Scientist: The target is an AraC effector-binding domain-containing protein from Spirochaetaceae. The site spans helices, strands and loops, mixing hydrophobic side chains with glutamines and glutamates.

The target sequence: MEIKERQEELTVSIRTTVSLQKLPDTLTEIYGELMEYLQRREAAMQGPPFVLYHNQDMEALDVEAGFPVGQVLPDEGRVRAGRLPGGRVLSAVHTGPYTTLEKTYQPLMAHIEEKGLAVTPWMYELYLNCPDETPQEELQTEICFPLAGDSPT

The starting minibinder, 83 residues long: MRRRFERYVKRRLREILEEYGDDPDVRRALAYVLGREDEDRSEEELARMLSEDDDFEFEGFSEEAMGMFLRLLYVFLYFKRNR

Folding the sequences together gives this model.
């Protein structure tokens, strides 16, 4: 794990409230809608897909899922132009099936507490390679906890 | 194997219940994933449901959702301790 500087990234995304139970299907629908949107706009993603968690209320998760893009694109329906904030983040890359991500969260949260790091109430995941093209044990997911005192939400 | 992952999840939740089970918000989150959110559940009832001898399973939750629960629960617990 490391603390690193990230550049602000332009995005297109959908932000919604969803129960944990429905979240996997909801993310599939969101990414499908965003892929169709990008195709209509003849635009390409400029980085990995992301999921940003704005809270931890398991019955009503406030989630934002999307793609980085190279230019500001218009809002359409529930698709919104936005940004992943720049600034310092505590970051770790997890290698393995998504069901094992908890094993990387555990040392991250321990490190935050041990070092007294001030983190924002939101955090995000970046899916660095495609599950359709990558064996489960080789999936790479970056976990980012923005440090408080950087750019506002 | 789904049953092996479910046993792993049960063990992790038992550990969390043992440490944080006196917090009603933690009990509510655990009750939710166990399909019992309709009523306030006691720490003792949740412990029984999470025991290795209980046949209860995570009905209606995919492996992906259970994994999301575990990792977001660590974030939730951090903010409970550090408010």
């Amino acid at each position: 794990m490391e603390i690193k500087e990230r550049q602000e990234e332009l995005t297109v995304s959908i932000r919604t409230t969803v129960s944990l139970q429905k979240l996997p299907d909801t993310l599939t629908e969101i990414y499908g809608e965003l892929m169709e949107y990008l195709q209509r706009r003849e635009a390409a993603m400029q980085g990995p897909p992301f999921v940003l968690y704005h809270n931890q209320d398991m019955e009503a998760l406030d989630v934002e899922a999307g793609f980085p893009v190279g230019q500001v694109l218009p809002d359409e329906g529930r698709v919104r132009a936005g940004r992943l904030p720049g600034g310092r983040v505590l970051s770790a890359v997890h290698t393995g099936p998504y069901t094992t991500l908890e094993k990387t969260y555990q040392p991250l949260m321990a490190h935050i507490e041990e070092k007294g790091l001030a983190v924002t109430p939101w955090m995000y995941e970046l899916y660095l390679n495609c599950p359709d093209e990558t064996p489960q044990e080789e999936l790479q997911t970056e976990i980012c906890f923005p440090l408080a005192g950087d750019s506002p939400t | 194997m789904r049953r092996r992952f479910e046993r792993y999840v049960k063990r992790r939740l038992r550990e969390i219940l043992e440490e944080y089970g006196d917090d009603p918000d933690v009990r509510r989150a655990l009750a939710y994933v166990l399909g019992r959110e309709d009523e306030d559940r006691s720490e003792e009832e949740l412990a029984r449901m999470l025991s290795e001898d209980d046949d209860f399973e995570f009905e209606g939750f995919s492996e992906e959702a259970m994994g999301m629960f575990l990792r977001l629960l660590y974030v939730f617990l951090y903010f409970k301790r550090n408010r």

How do they meet?

Colleague: Mostly through binder helix 4, which runs from target L20 and P24, past Y105, to V119. Helices 1 and 2 and a loop add contacts. Every structure and effect here is a computed prediction, unconfirmed by experiment.

Scientist: What does R12→L/F76→L do, in binder helices 1 and 4?

Colleague: Computed binding goes up, and this becomes the current lead. Leucine 76 rests against target Q56 as phenylalanine did, position 12 stays marginal, and binder Y74 loses its hydrogen bond to target E102. These contacts don't explain the gain.

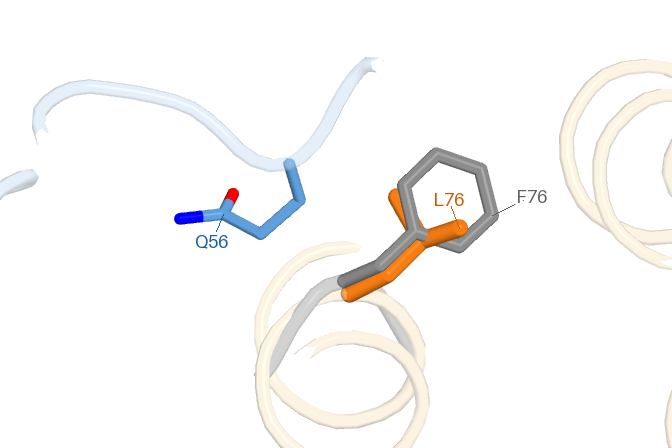
F76→L beside target Q56, with the old side chain gray, the new one orange and target residues blue. The close-ups each come from a single predicted structure, whose polar contacts are dashed; the text goes by what most predictions agree on, which may be fewer bonds.

Scientist: From there, what about F5→Y/N82→Q, near the binder's two ends?

Colleague: Computed binding holds steady, so neither is kept. Either ring at position 5 lies against target T99. Position 82 gives up a faint contact with target E113, and binder F79 loses target V119, at little apparent cost.

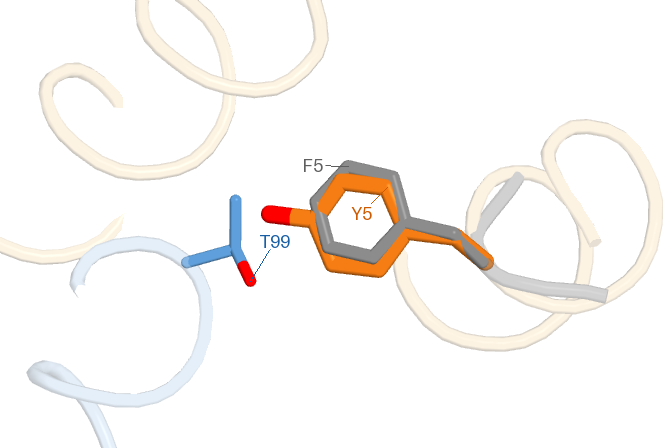
F5→Y beside target T99.

Scientist: And L72→Y/Y74→H, in the middle of helix 4?

Colleague: Computed binding goes down sharply, and the binder can't be placed reliably. In the lead, L72 nestles among target Y53, M58 and L61, while Y74 hydrogen-bonds to target Q106. Tyrosine may be too bulky for the first spot, or histidine too short for the second.

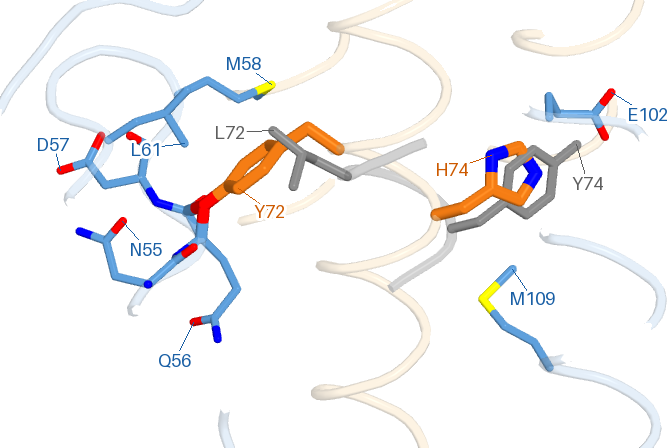
L72→Y/Y74→H with target Q56, M58, L61, E102 and M109.

Scientist: How does Y78→L/F79→N/N82→Q fare, farther along that helix?

Colleague: Computed binding goes up, making this the current lead. Leucine 78 keeps target M109, I112 and V119 and adds F145, giving up E113 and a hydrogen bond to the L117 backbone. Asparagine 79 trades packing against target V119 and P121 for a hydrogen bond to Q56. Glutamine 82, one carbon longer than asparagine, bonds to the target backbone at L117 and V119. It found no steady partner when paired with F5→Y, so its new neighbours may be giving it room.

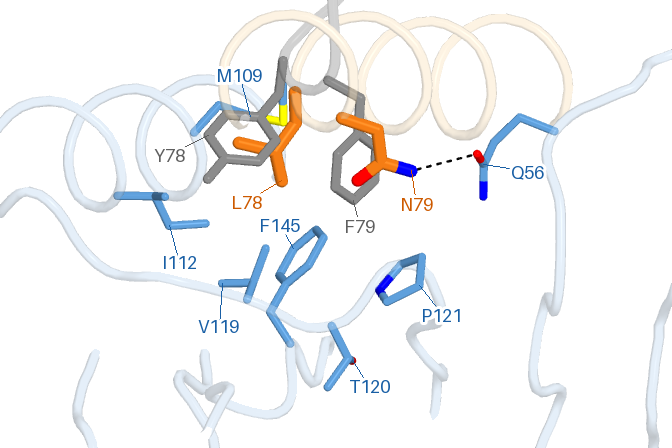
Y78→L/F79→N with target Q56, M109, I112, V119, P121 and F145.

Scientist: What happens with V75→H/L76→T/L78→W, on the same helix?

Colleague: Computed binding goes down a long way. Valine 75 sits among target Q56, Y105, M123 and F145; histidine loses Y105 but hydrogen-bonds to Q56 and the T120 backbone. Threonine 76 only grazes target Q56, and tryptophan 78 keeps leucine's partners. Crowding, or burying a polar ring, may cost more than the new bonds repay.

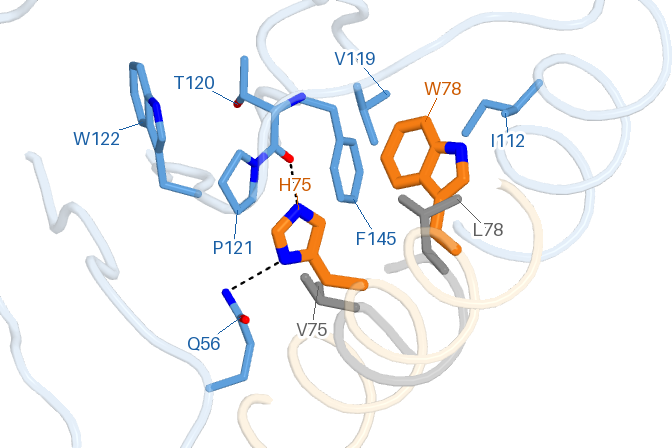
V75→H/L78→W with target Q56, I112, T120, W122 and F145.

Scientist: What about F5→Y/Y32→I/R83→Q, in helix 1, helix 2 and the tail?

Colleague: Computed binding is about the same, and the lead stays. Isoleucine 32 retains target M58 and E59 but loses L20 and the hydrogen bond to the Q21 backbone, suggesting that bond is dispensable here. Position 5 still only brushes target T99, and 83 has no lasting contact either way.

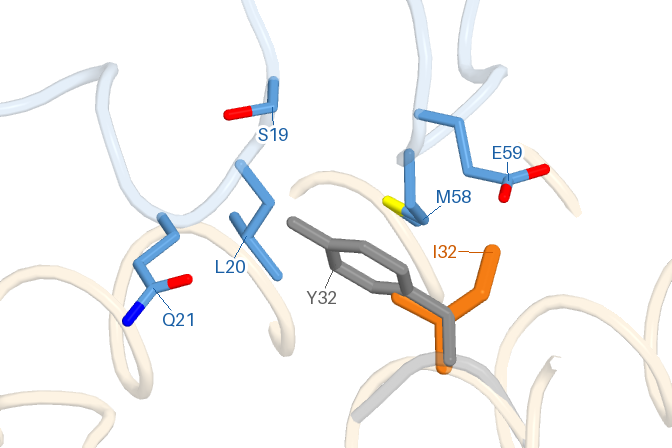
Y32→I with target L20, Q21, M58 and E59.

Scientist: And Y8→D/L72→I, in helices 1 and 4?

Colleague: There's no real change in computed binding, so these aren't adopted. Aspartate 8 loses tyrosine's packing and hydrogen bond with target E102. Isoleucine 72 keeps leucine's partners and adds target Q56, while binder R28 gains a salt bridge to target D57. Gains and losses may cancel.

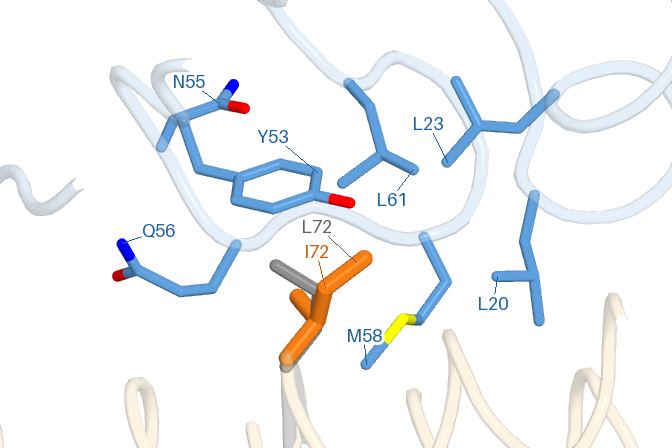
L72→I with target Y53, Q56, M58 and L61.

Scientist: How about V26→I/A29→S/M68→I, across helices 2 and 4?

Colleague: Computed binding stays level, leaving the lead in place. Position 26 remains off the interface, and serine 29 loosens alanine's contact with target M58. Isoleucine 68 keeps target L23 and exchanges P24 for L20, one hydrophobic partner for another.

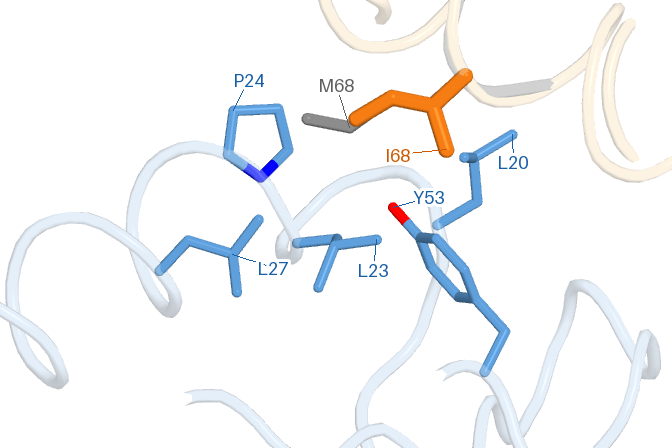
M68→I with target L20, L23, P24, L27 and Y53.

Scientist: What does F69→Y/V75→A/N79→S do, all in helix 4?

Colleague: Computed binding goes down. Tyrosine 69 still meets target L20 and M58, but alanine 75 no longer reaches target Y105, M123 or F145, and serine 79 loses the hydrogen bond to target Q56. The shorter side chains probably leave gaps, though their effects can't be separated from the added hydroxyl's at 69.

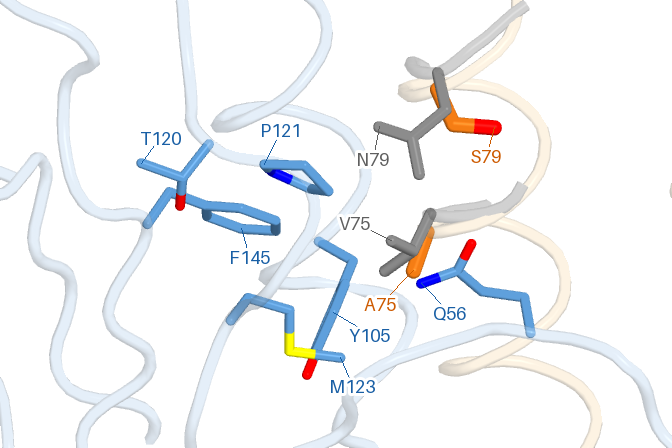
V75→A/N79→S with target Q56, Y105, M123 and F145.

Scientist: And F61→G/L73→F/N79→S/Q82→M, in helix 4 and the loop before it?

Colleague: Computed binding goes down steeply, with no trustworthy pose to inspect. Glycine removes the ring that covered target L20 and Q21. Methionine can't replace glutamine's hydrogen bonds to the target backbone, and serine may fall short of target Q56. Position 73, which only skimmed target M58, gains bulk. Any of these could contribute.

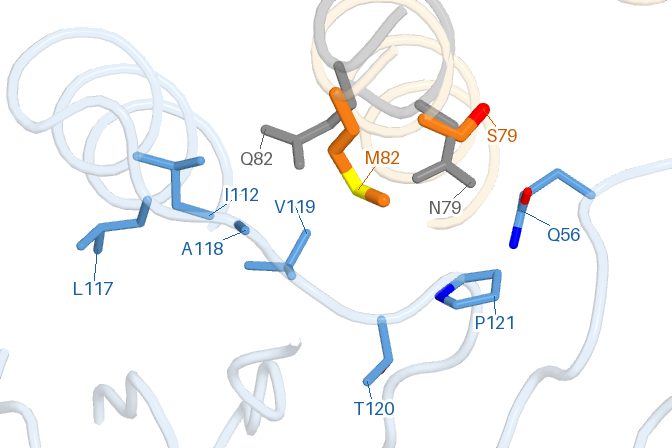
N79→S/Q82→M with target Q56, L117, V119 and P121.

Scientist: What if three of those positions change differently, as F61→Y/N79→L/Q82→Y?

Colleague: Computed binding again goes down heavily, and the binder shifts. Tyrosine 61 keeps target L20 and Q21. Leucine 79 and tyrosine 82 lie against target P121 and V119 respectively, but both positions lose their hydrogen bonds, and binder Y32 loses target L20 and Q21. I infer that this end of helix 4 benefits from polar bonds that hydrophobic bulk doesn't replace.

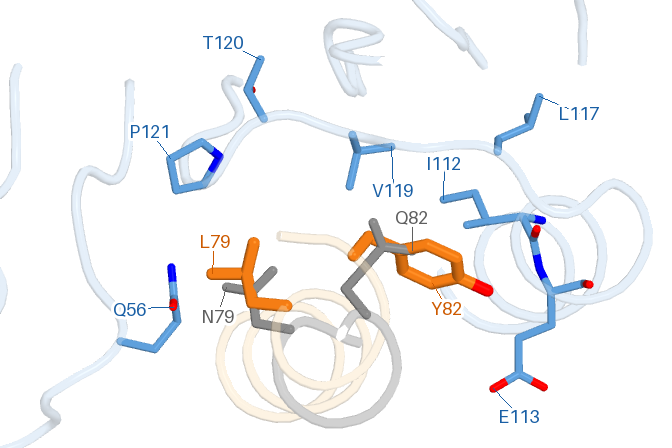
N79→L/Q82→Y with target Q56, L117, V119 and P121.

Scientist: How does A29→V/L73→K/L78→A/R81→H fare, in helices 2 and 4?

Colleague: Computed binding goes far down, and the placement is uncertain. Alanine removes most of the side chain that sat among target M109, I112, V119 and F145. Histidine, shorter and mostly neutral, is unlikely to preserve arginine's salt bridge with target E113. The added bulk at 29 and charge at 73, both near target M58 in the lead, may also matter.

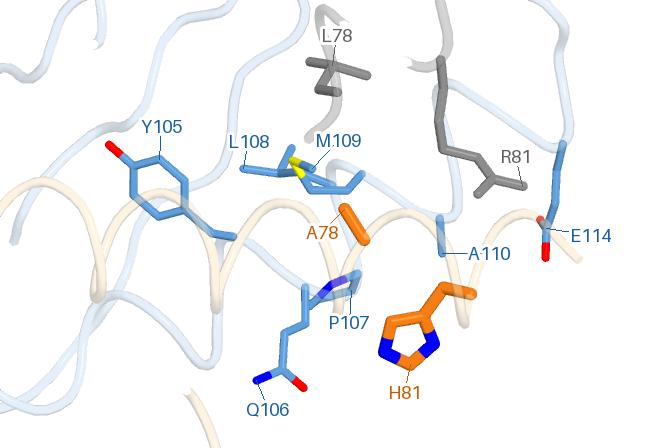
L78→A/R81→H laid onto the earlier design's pose, with target Y105, Q106, M109 and A110.

Scientist: What about Y32→R/R36→E/G60→A/M68→F, in helix 2, the loops and helix 4?

Colleague: Computed binding goes down. Arginine 32 keeps only target E59, losing L20, Q21 and M58. Position 36 stays out of contact, and the backbone at 60 still bonds to target Q21. Phenylalanine 68 adds target L27 and Y53, so a wider reach doesn't guarantee a gain. Since the level design with isoleucine 32 retained target M58, losing that hydrophobic contact is one plausible cause.

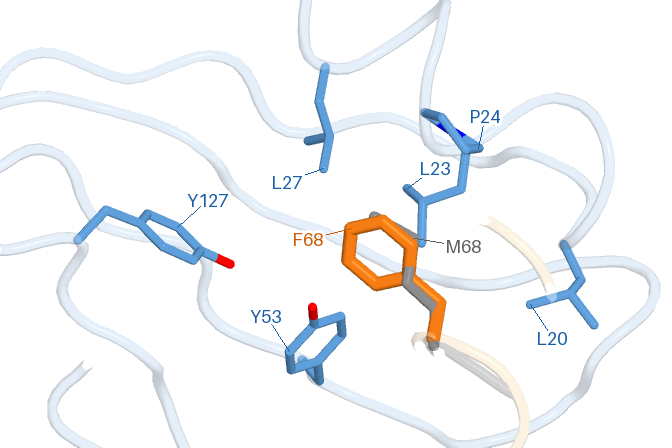
M68→F with target L23, P24, L27 and Y53.

Scientist: And Y8→I/R71→E/V75→S, in helices 1 and 4?

Colleague: Computed binding goes down by a wide margin, and no dependable pose emerges. Arginine 71 lay along target L101, E102 and Y105 and formed a salt bridge with E125; glutamate would probably be repelled there. Serine 75 is small and polar for its largely hydrophobic pocket, and isoleucine 8 lacks the hydroxyl to bond with target E102.

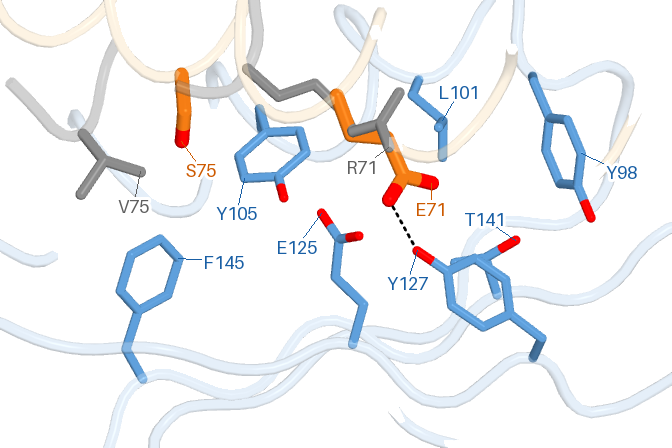
R71→E/V75→S with target L101, Y105, E125 and F145.

Scientist: What comes of A65→L/L70→I/L78→E, along helix 4?

Colleague: Computed binding goes down sharply, and the binder sits differently. Position 65 leaves target P24, and 70 moves from target E102 to L20, L23, Y53 and L61. Glutamate 78 is out of the hydrophobic patch, just grazing target P131, and helices 1 and 2 lose contacts too. The cost of burying a charge, or crowding at 65, could drive the rearrangement.

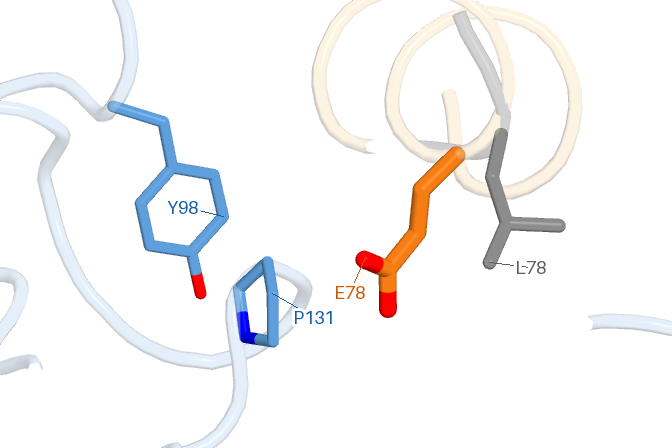
L78→E with target Y98 and P131, the old binder laid onto the new pose.

Scientist: How about Y8→F/F61→K/A65→R/F69→Y, in helix 1, a loop and helix 4?

Colleague: Computed binding goes down greatly, leaving the new contacts unresolved. Long, charged side chains replace the ring against target L20 and Q21 and the small alanine against P24, probably a poor match for that mostly nonpolar surface. Position 8 also loses its hydroxyl, while 69 gains one where it faced target L20 and M58.

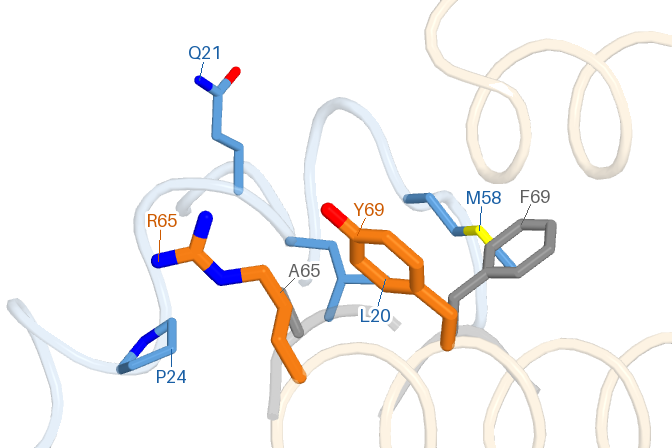
A65→R/F69→Y with target L20, Q21, P24 and M58.

Scientist: And F5→Y/A29→S/R41→L/M68→I, spread over three helices and a loop?

Colleague: Computed binding goes up, and this becomes the current lead. Tyrosine 5 settles against target T99, and isoleucine 68 meets target L20, L23 and Y53 while releasing P24. Serine 29 eases off target M58, and binder E37 comes near the like-charged target E59. The substitutions at 5, 29 and 68 all appeared in level designs; only R41→L is new, and it has no steady target contact. The combination or an indirect effect may be responsible, but the contacts don't decide it.

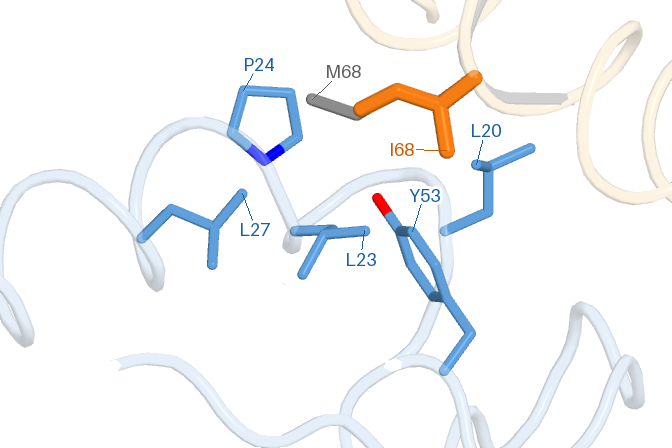
M68→I with target L20, L23, P24, L27 and Y53.

Scientist: From that lead, what does S29→Y/E64→R/F69→M do, in helices 2 and 4?

Colleague: Computed binding goes down steeply. Tyrosine 29 presses against target M58, while methionine 69 loses that residue and keeps only target L20. Arginine 64 still meets target P24, and binder Y32's hydrogen bond moves from target Q21's backbone to its side chain. Losing the ring at 69 may loosen the hydrophobic cluster, though these modest changes don't fully explain so large a fall.

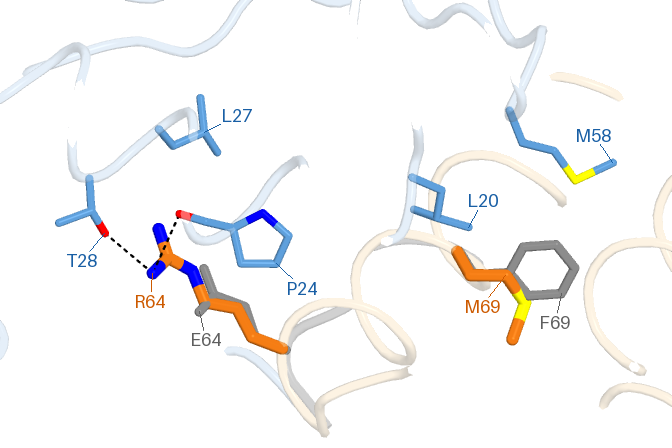
E64→R/F69→M with target L20, P24, L27, T28 and M58.

Scientist: Which design is best overall?

Colleague: The one carrying F5→Y/R12→L/A29→S/R41→L/M68→I/F76→L/Y78→L/F79→N/N82→Q, whose computed binding is far above the starting design's.

Its sequence: MRRRYERYVKRLLREILEEYGDDPDVRRSLAYVLGREDEDLSEEELARMLSEDDDFEFEGFSEEAMGIFLRLLYVLLLNKRQR

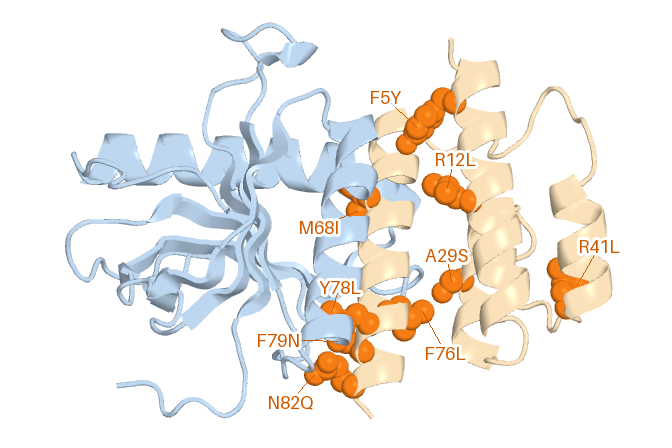
The whole final complex, with the target pale blue, the binder pale orange and side chains that differ from the start as orange spheres.

Scientist: So what does this target want from a binder?

Colleague: The substitutions came in groups, so each preference is an inference. The predictions favor a helix 4 with closely fitting hydrophobic side chains: isoleucine or methionine at 68 against target L23, phenylalanine at 69 against target L20 and M58, and leucine or isoleucine at 72 among target Y53, M58 and L61. Valine suits 75 beside target Y105 and F145, and leucine suits 78 beside target M109, I112 and V119. On the flank, they favor a small residue at 65, a ring at 61 and hydrophobic character at 32.

They also favor matched polar partners: arginines at 71 and 81 for target E125 and E113, tyrosine at 74 for target Q106, asparagine at 79 for target Q56, and glutamine at 82 for the target backbone at L117 and V119. They disfavor designs that shrink or greatly enlarge 75 and 78, put tyrosine at 72, place charges at 61, 65 or 78, reverse the charge at 71, or give up the amides at 79 and 82.